Student: An exposed phenylalanine sits amid this site on the ATP-dependent RNA helicase DHX8-like isoform X1 of Hydra vulgaris. How does a 90-residue minibinder meet it?

The target is: MEELRQLEFLSLLSKVCTELENHLKINDKTLAEFIIMLASKSKTVKGFKSQLYKNGAEFPDSLILNLHRLTKHLHPVCPSKREVSVLY

The starting binder is: QIRILRRYFRYMRKTGMSLKSFKKFAKFIINARFSALLERLGDGSDGSSLADLAESVSKFFKSLENDSLSYDEIESQFEKALSKIERVAQ

Folding the sequences together gives this model.
């Protein structure tokens, strides 16, 4: 179970890094991890764009859509599933 | 790791990015690095080092509100903030 979650996260991370490299010519695991974390804070593209802009990442809409699709299709499985959320 | 980000930061400047966008991109990188550090340290036992770093990051963000900063000055402030994050991370 934990090994499967780690593999899914690493796959997502790799795909996000590829998108960053293709669009911004930057391949940075830490930036990709931050983007994935911001995506987990909203279920909508509009909310994701707002989170990115709030943090200084004013990406083109095409990149935002691609990142959103990646993060929602692969379902974030990283440790962000912590029990501090009262809604779960 | 830092050398790669410095190179990309300079690259973004060369692509004709506006001063306003350059500030925002610098903020994005620092936010990402600080967030990663906080996540690695967890519920952090070394509060004084983390407090000093948080103050430095806050000062960096506040310095970006200055409309008179040049690209070189923004880059210098970015380097200072990034280096402090990297030092605490090691």
């Amino acid at each position: 179970m934990e090994e499967l979650r780690q593999l899914e996260f690493l796959s997502l991370l790799s795909k996000v890094c590829t998108e960053l490299e293709n669009h911004l010519k930057i391949n940075d695991k830490t930036l990709a991890e931050f983007i994935i974390m911001l995506a987990s804070k909203s279920k909508t593209v509009k909310g994701f764009k707002s989170q990115l802009y709030k943090n200084g990442a004013e990406f083109p809409d095409s990149l935002i859509l691609n990142l959103h699709r990646l993060t929602k299709h692969l379902h974030p499985v990283c440790p962000s599933k912590r029990e501090v959320s009262v809604l779960y | 790791q830092i050398r790669i980000l410095r190179r990309y930061f300079r690259y973004m400047r060369k692509t004709g990015m506006s001063l306003k966008s350059f500030k925002k991109f610098a903020k994005f990188i620092i936010n990402a690095r600080f967030s990663a550090l906080l996540e690695r340290l967890g519920d952090g036992s070394d509060g004084s080092s983390l407090a000093d770093l948080a103050e430095s990051v806050s000062k960096f963000f506040k310095s970006l509100e200055n409309d008179s900063l040049s690209y070189d000055e923004i880059e210098s402030q970015f380097e200072k903030a990034l280096s402090k994050i990297e030092r605490v991370a090691q």

Tutor: Every structure and binding outcome here is computed, not measured. That residue is the target's F34, and the binder's helix 2 lays F28, N31, A32 and S35 against it. Helix 1 meets the target loop around K25 and I26. Each trial mutates the best binder so far, called the template.

Student: The first trial is Y8V+F28V+A36H. How does it fare?

Tutor: It is predicted to bind far worse, with no reliable placement. In the template, Y8 rests on target K25 and I26, F28 nestles among target L31, F34, I35 and G56 through F59, and A36 grazes target T30. Valines probably cannot fill the space of those rings.

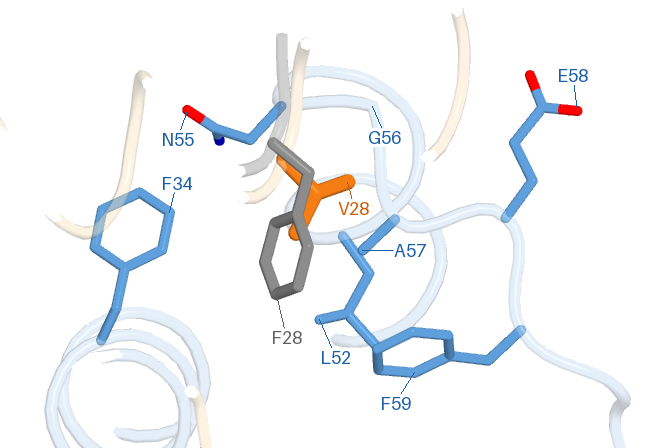
F28V overlaid on the template's pose near target F34 and F59, with the old side chain gray, the new orange and target residues blue. Dashes in these pictures mark polar contacts in a single prediction; the description keeps to bonds found in a majority of the models.

Student: What about Y11R+K24R?

Tutor: The modelled interface improves greatly, making this the template. Binder position 11 gives up its contact with target K25, while R24 keeps lysine's salt bridge to target E58. Binder K27 and I29 gain packing against target N55 and L31, respectively. These modest shifts don't clearly explain so large a gain.

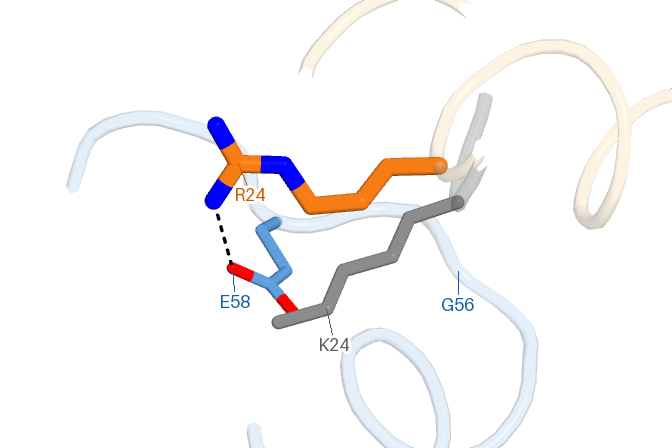
K24R beside target G56 and E58.

Student: And K27E+F28Y+N31L?

Tutor: That is computed to be strongly unfavorable, and its pose is uncertain. Binder K27 and N31 ordinarily hydrogen-bond to the backbone of target K54 and N55. Neither replacement side chain can donate such a bond, and tyrosine may push a hydroxyl into nonpolar surroundings.

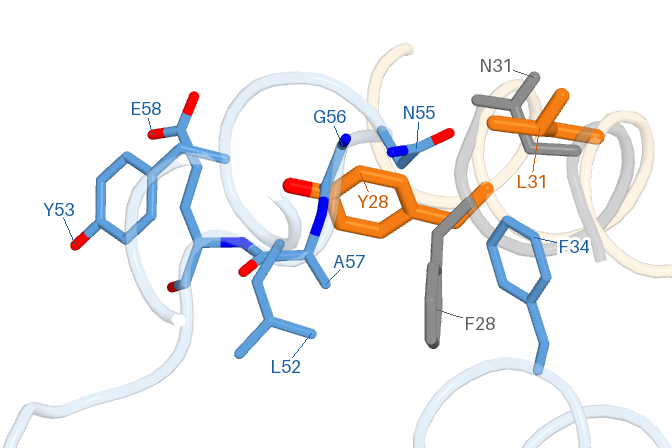
F28Y+N31L overlaid on the template's pose near target F34 and N55.

Student: How does R24S+K27Y+F28V do?

Tutor: It is far inferior by the score, with no dependable pose. Serine likely forfeits the salt bridge to target E58, tyrosine the bond to target K54, and valine much of the ring's packing.

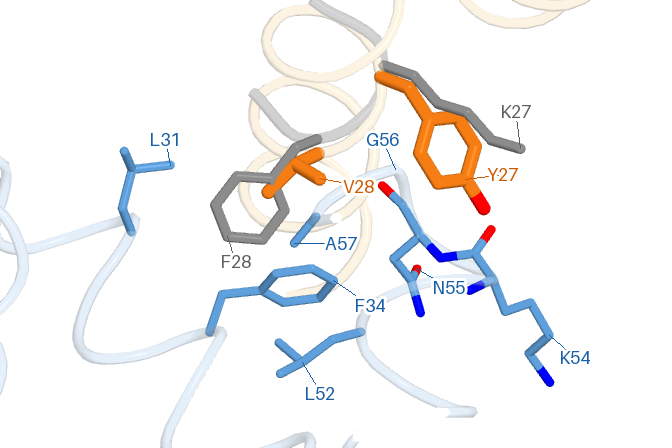
F28V+K27Y overlaid on the template's pose near target F34, K54 and N55.

Student: What happens with L5H+R24Y?

Tutor: Predicted binding is much weaker, and the binder finds no clear position. Its L5 only brushes target I26 and D28, so losing the positive charge opposite target E58 seems the likelier cause.

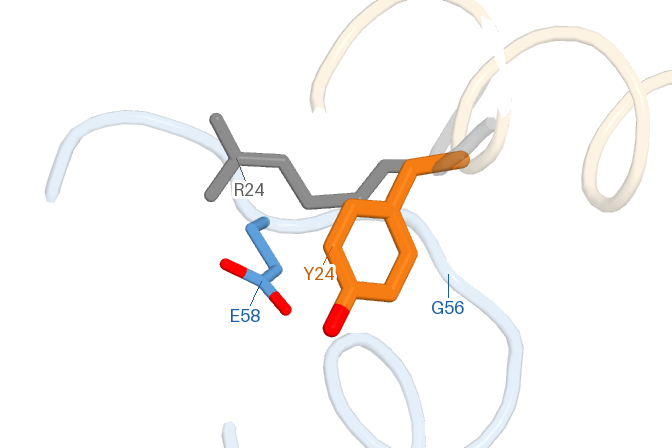
R24Y overlaid on the template's pose near target G56 and E58.

Student: And Y8K+K27T+E55R?

Tutor: The modelled interface deteriorates sharply. Binder Y8 hydrogen-bonds to the backbone of target L24 and lies against K25 and I26, whereas lysine offers only a bond to the K25 backbone. Binder T27 loses the bond to target K54. Position 55, on binder helix 3, makes no lasting contact either way.

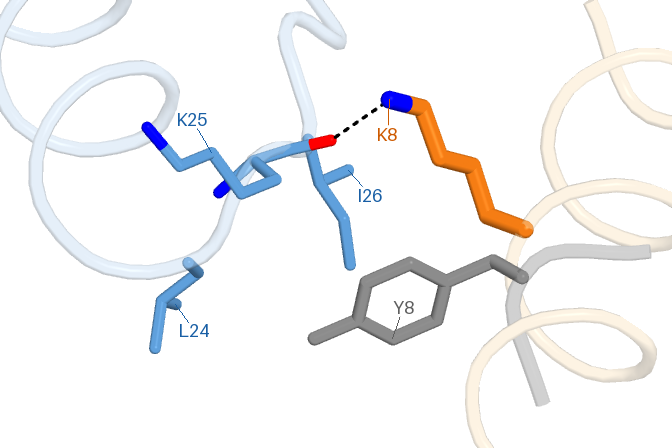
Y8K beside target L24, K25 and I26.

Student: What does Y8W+N31T+R33T give?

Tutor: It is predicted to bind much worse, without a trustworthy pose. The mutations plausibly disturb the backbone bonds to target L24 and N55 and remove the salt bridge to target D28, but their effects cannot be separated.

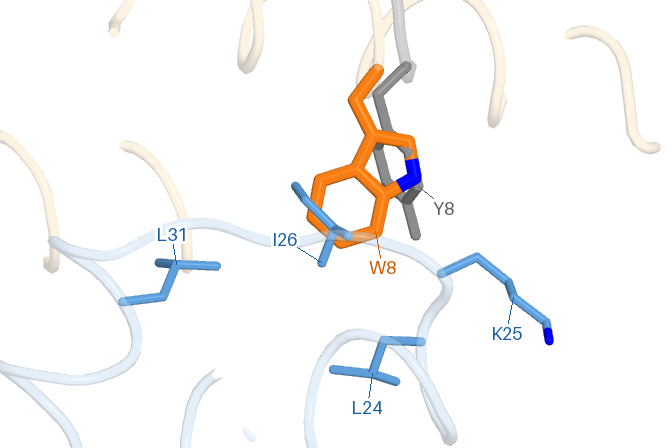
Y8W overlaid on the template's pose near target L24, K25 and I26.

Student: What about R33Y alone?

Tutor: It is predicted to bind better and joins the template. Arginine forms a salt bridge with target D28 and touches T30. Tyrosine hydrogen-bonds to D28 and packs against both. A ring with a polar tip apparently suits this spot better than an opposite charge.

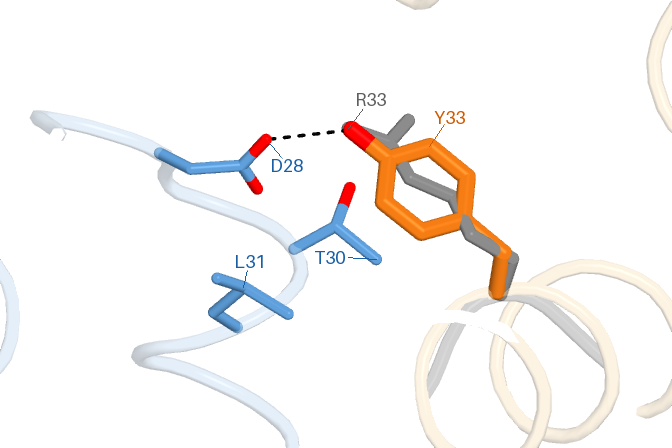
R33Y beside target D28, T30 and L31.

Student: How does K20R+K27I+A36I fare?

Tutor: It is computed to be favorable, and all three carry forward. Unlike lysine, binder R20 hydrogen-bonds to target Y53 and pairs with E58. Binder I36 covers target T30, E33 and F34, where alanine hardly reaches T30. Binder I27 loses the backbone bond to target K54, but R24 gains one to target Y53. Either the added packing or the polar contacts could be responsible.

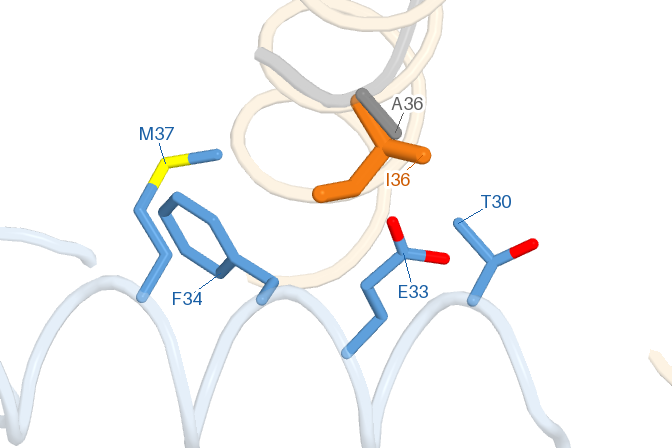
A36I beside target T30, E33 and F34, with the old binder overlaid on the new pose.

Student: And F28H+Y33H+E39W?

Tutor: Predicted binding is far weaker, with no settled pose. Histidine is smaller and more polar than binder F28, and may not reach target D28 as Y33 does. Tryptophan may crowd target M37 and K81, where binder E39 rests.

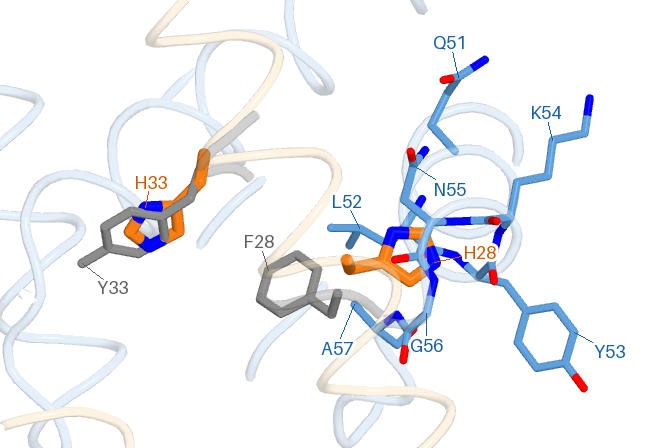
F28H+Y33H overlaid on the template's pose, with target N55, G56 and A57.

Student: What comes of N31F+S35W?

Tutor: The modelled interface deteriorates greatly. Both rings touch target F34, and tryptophan reaches M37, but the backbone bond to target N55 disappears. Binder A32 and E39 also lose contact with target L31 and M37, respectively, suggesting that the bulk displaces neighbors.

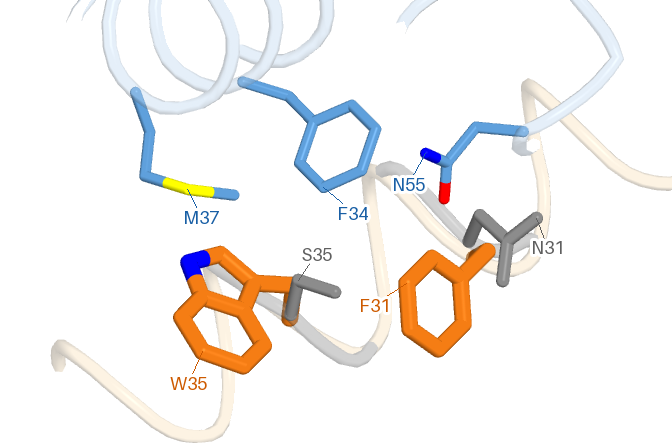
N31F+S35W beside target F34, M37 and N55.

Student: What about E86D?

Tutor: Predicted binding is essentially unchanged, so the template stays. This position on binder helix 4 has no consistent target contact with either side chain.

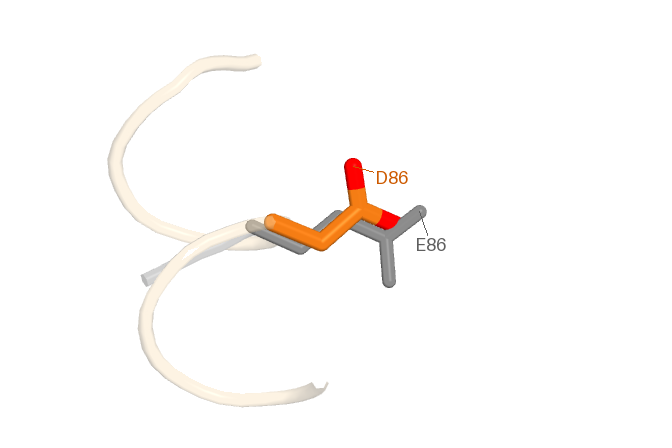
E86D, with no target residue close enough to draw.

Student: And R40Q?

Tutor: It is about level by the score, and the template keeps R40. Glutamine loses the salt bridge to target E33 and barely reaches it. That pairing seems to add little, as is common for charges exposed to water.

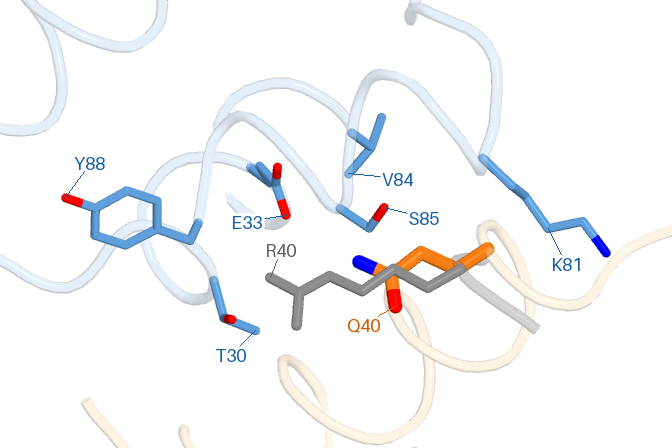
R40Q near target E33 and K81.

Student: How does I4V+Y33R+R40G do?

Tutor: It is computed to be very unfavorable. Binder position 33 returns to its salt bridge with target D28, already the poorer option on its own. Valine loses a faint contact with target I26, and glycine drops the bridge to target E33 and may loosen the binder's helix.

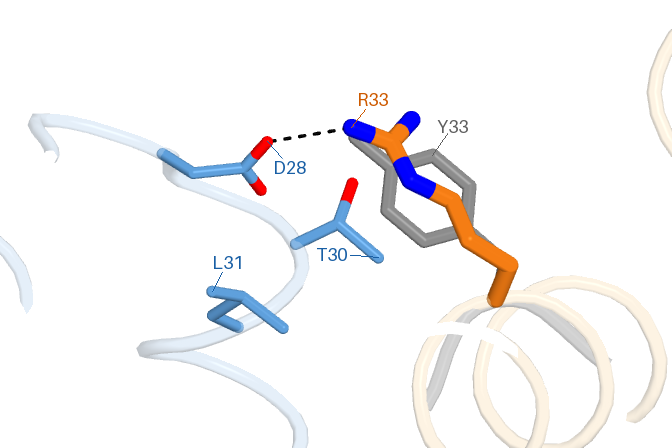
Y33R beside target D28, T30 and L31.

Student: What about R24I+S35I+I36E?

Tutor: It is predicted to bind far more weakly and cannot be placed with confidence. Isoleucine cannot reproduce binder R24's bonds to target Y53 and E58, and at position 35 it may crowd target F34. Glutamate would bring a like charge near target E33.

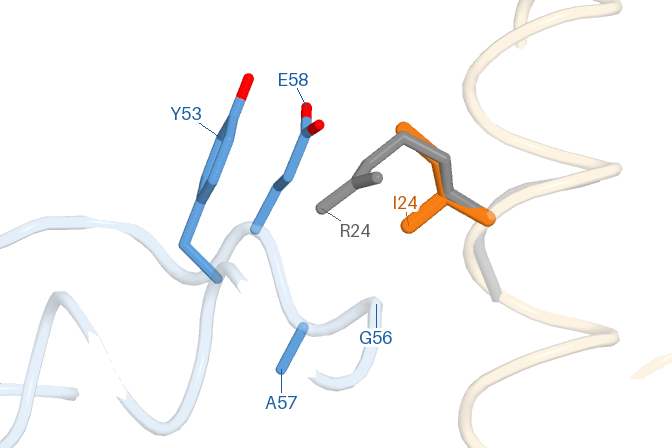
R24I overlaid on the template's pose near target Y53 and E58.

Student: And R20Q+F28K+E39F?

Tutor: By the score it is much inferior, and its pose is unresolved. Lysine would put a charge in the hydrophobic pocket that binder F28 fills, glutamine cannot form the salt bridge to target E58, and phenylalanine changes the surface facing target M37 and K81. Any of these could contribute.

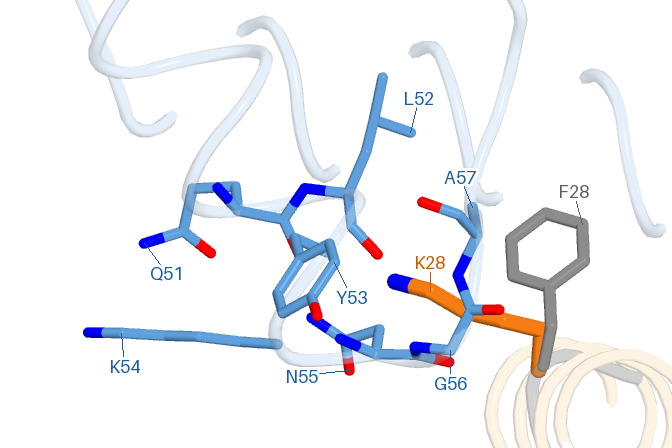
F28K overlaid on the template's pose near target N55, G56 and A57.

Student: What does Y8T+Y33S do?

Tutor: The modelled interface deteriorates markedly. Threonine retains target I26 but loses L24 and K25, while serine lets go of target D28 and T30. Binder L5 picks up contacts nearby, apparently too little to replace the rings.

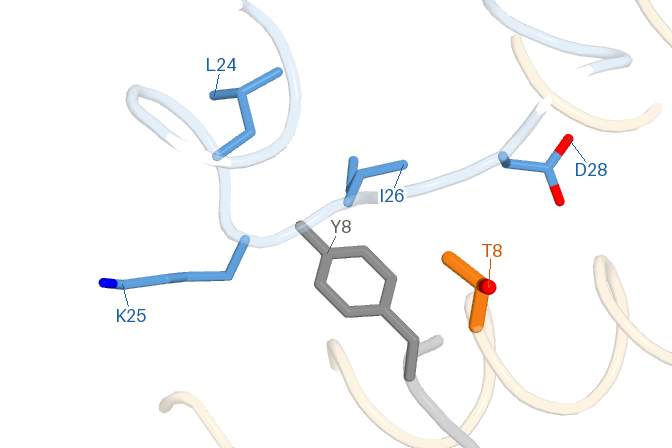
Y8T beside target L24, K25 and I26.

Student: Which design is best overall?

Tutor: The one carrying Y11R+K20R+K24R+K27I+R33Y+A36I. It has a confidently modelled interface and is predicted to bind far better than the start.

Its sequence is: QIRILRRYFRRMRKTGMSLRSFKRFAIFIINAYFSILLERLGDGSDGSSLADLAESVSKFFKSLENDSLSYDEIESQFEKALSKIERVAQ

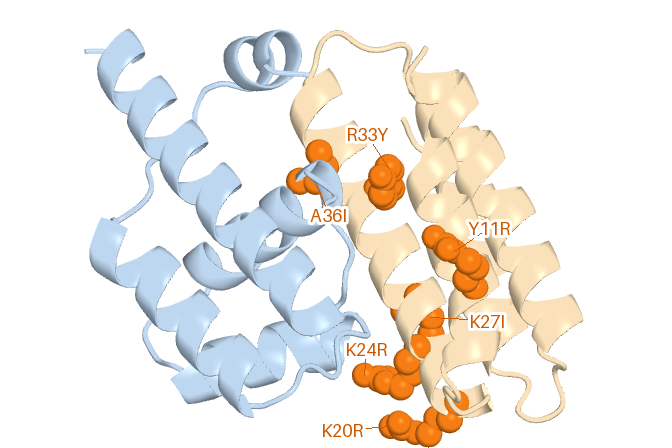
The final complex, with the target pale blue, the binder pale orange and side chains that differ from the start as orange spheres.

Student: So what does this target want from a binder?

Tutor: The predictions favor a helix with a hydrophobic center: F28 in the pocket beside target F34, with A32 and I36 alongside. Around it they favor hydrogen-bond donors, namely binder Y8 at the backbone of target L24, N31 at that of target N55, and Y33 at target D28. Arginines at binder positions 20 and 24 complement target E58. Among the gains, only tyrosine at 33 is isolated by a single mutation; the other preferences are inferred from combinations.

Binder positions 40 and 86 tolerate the mild single mutations tried. The predictions argue against shrinking the aromatics at 8, 28 and 33, making 28 polar, removing the charge at 24, or putting large rings at 31 and 35.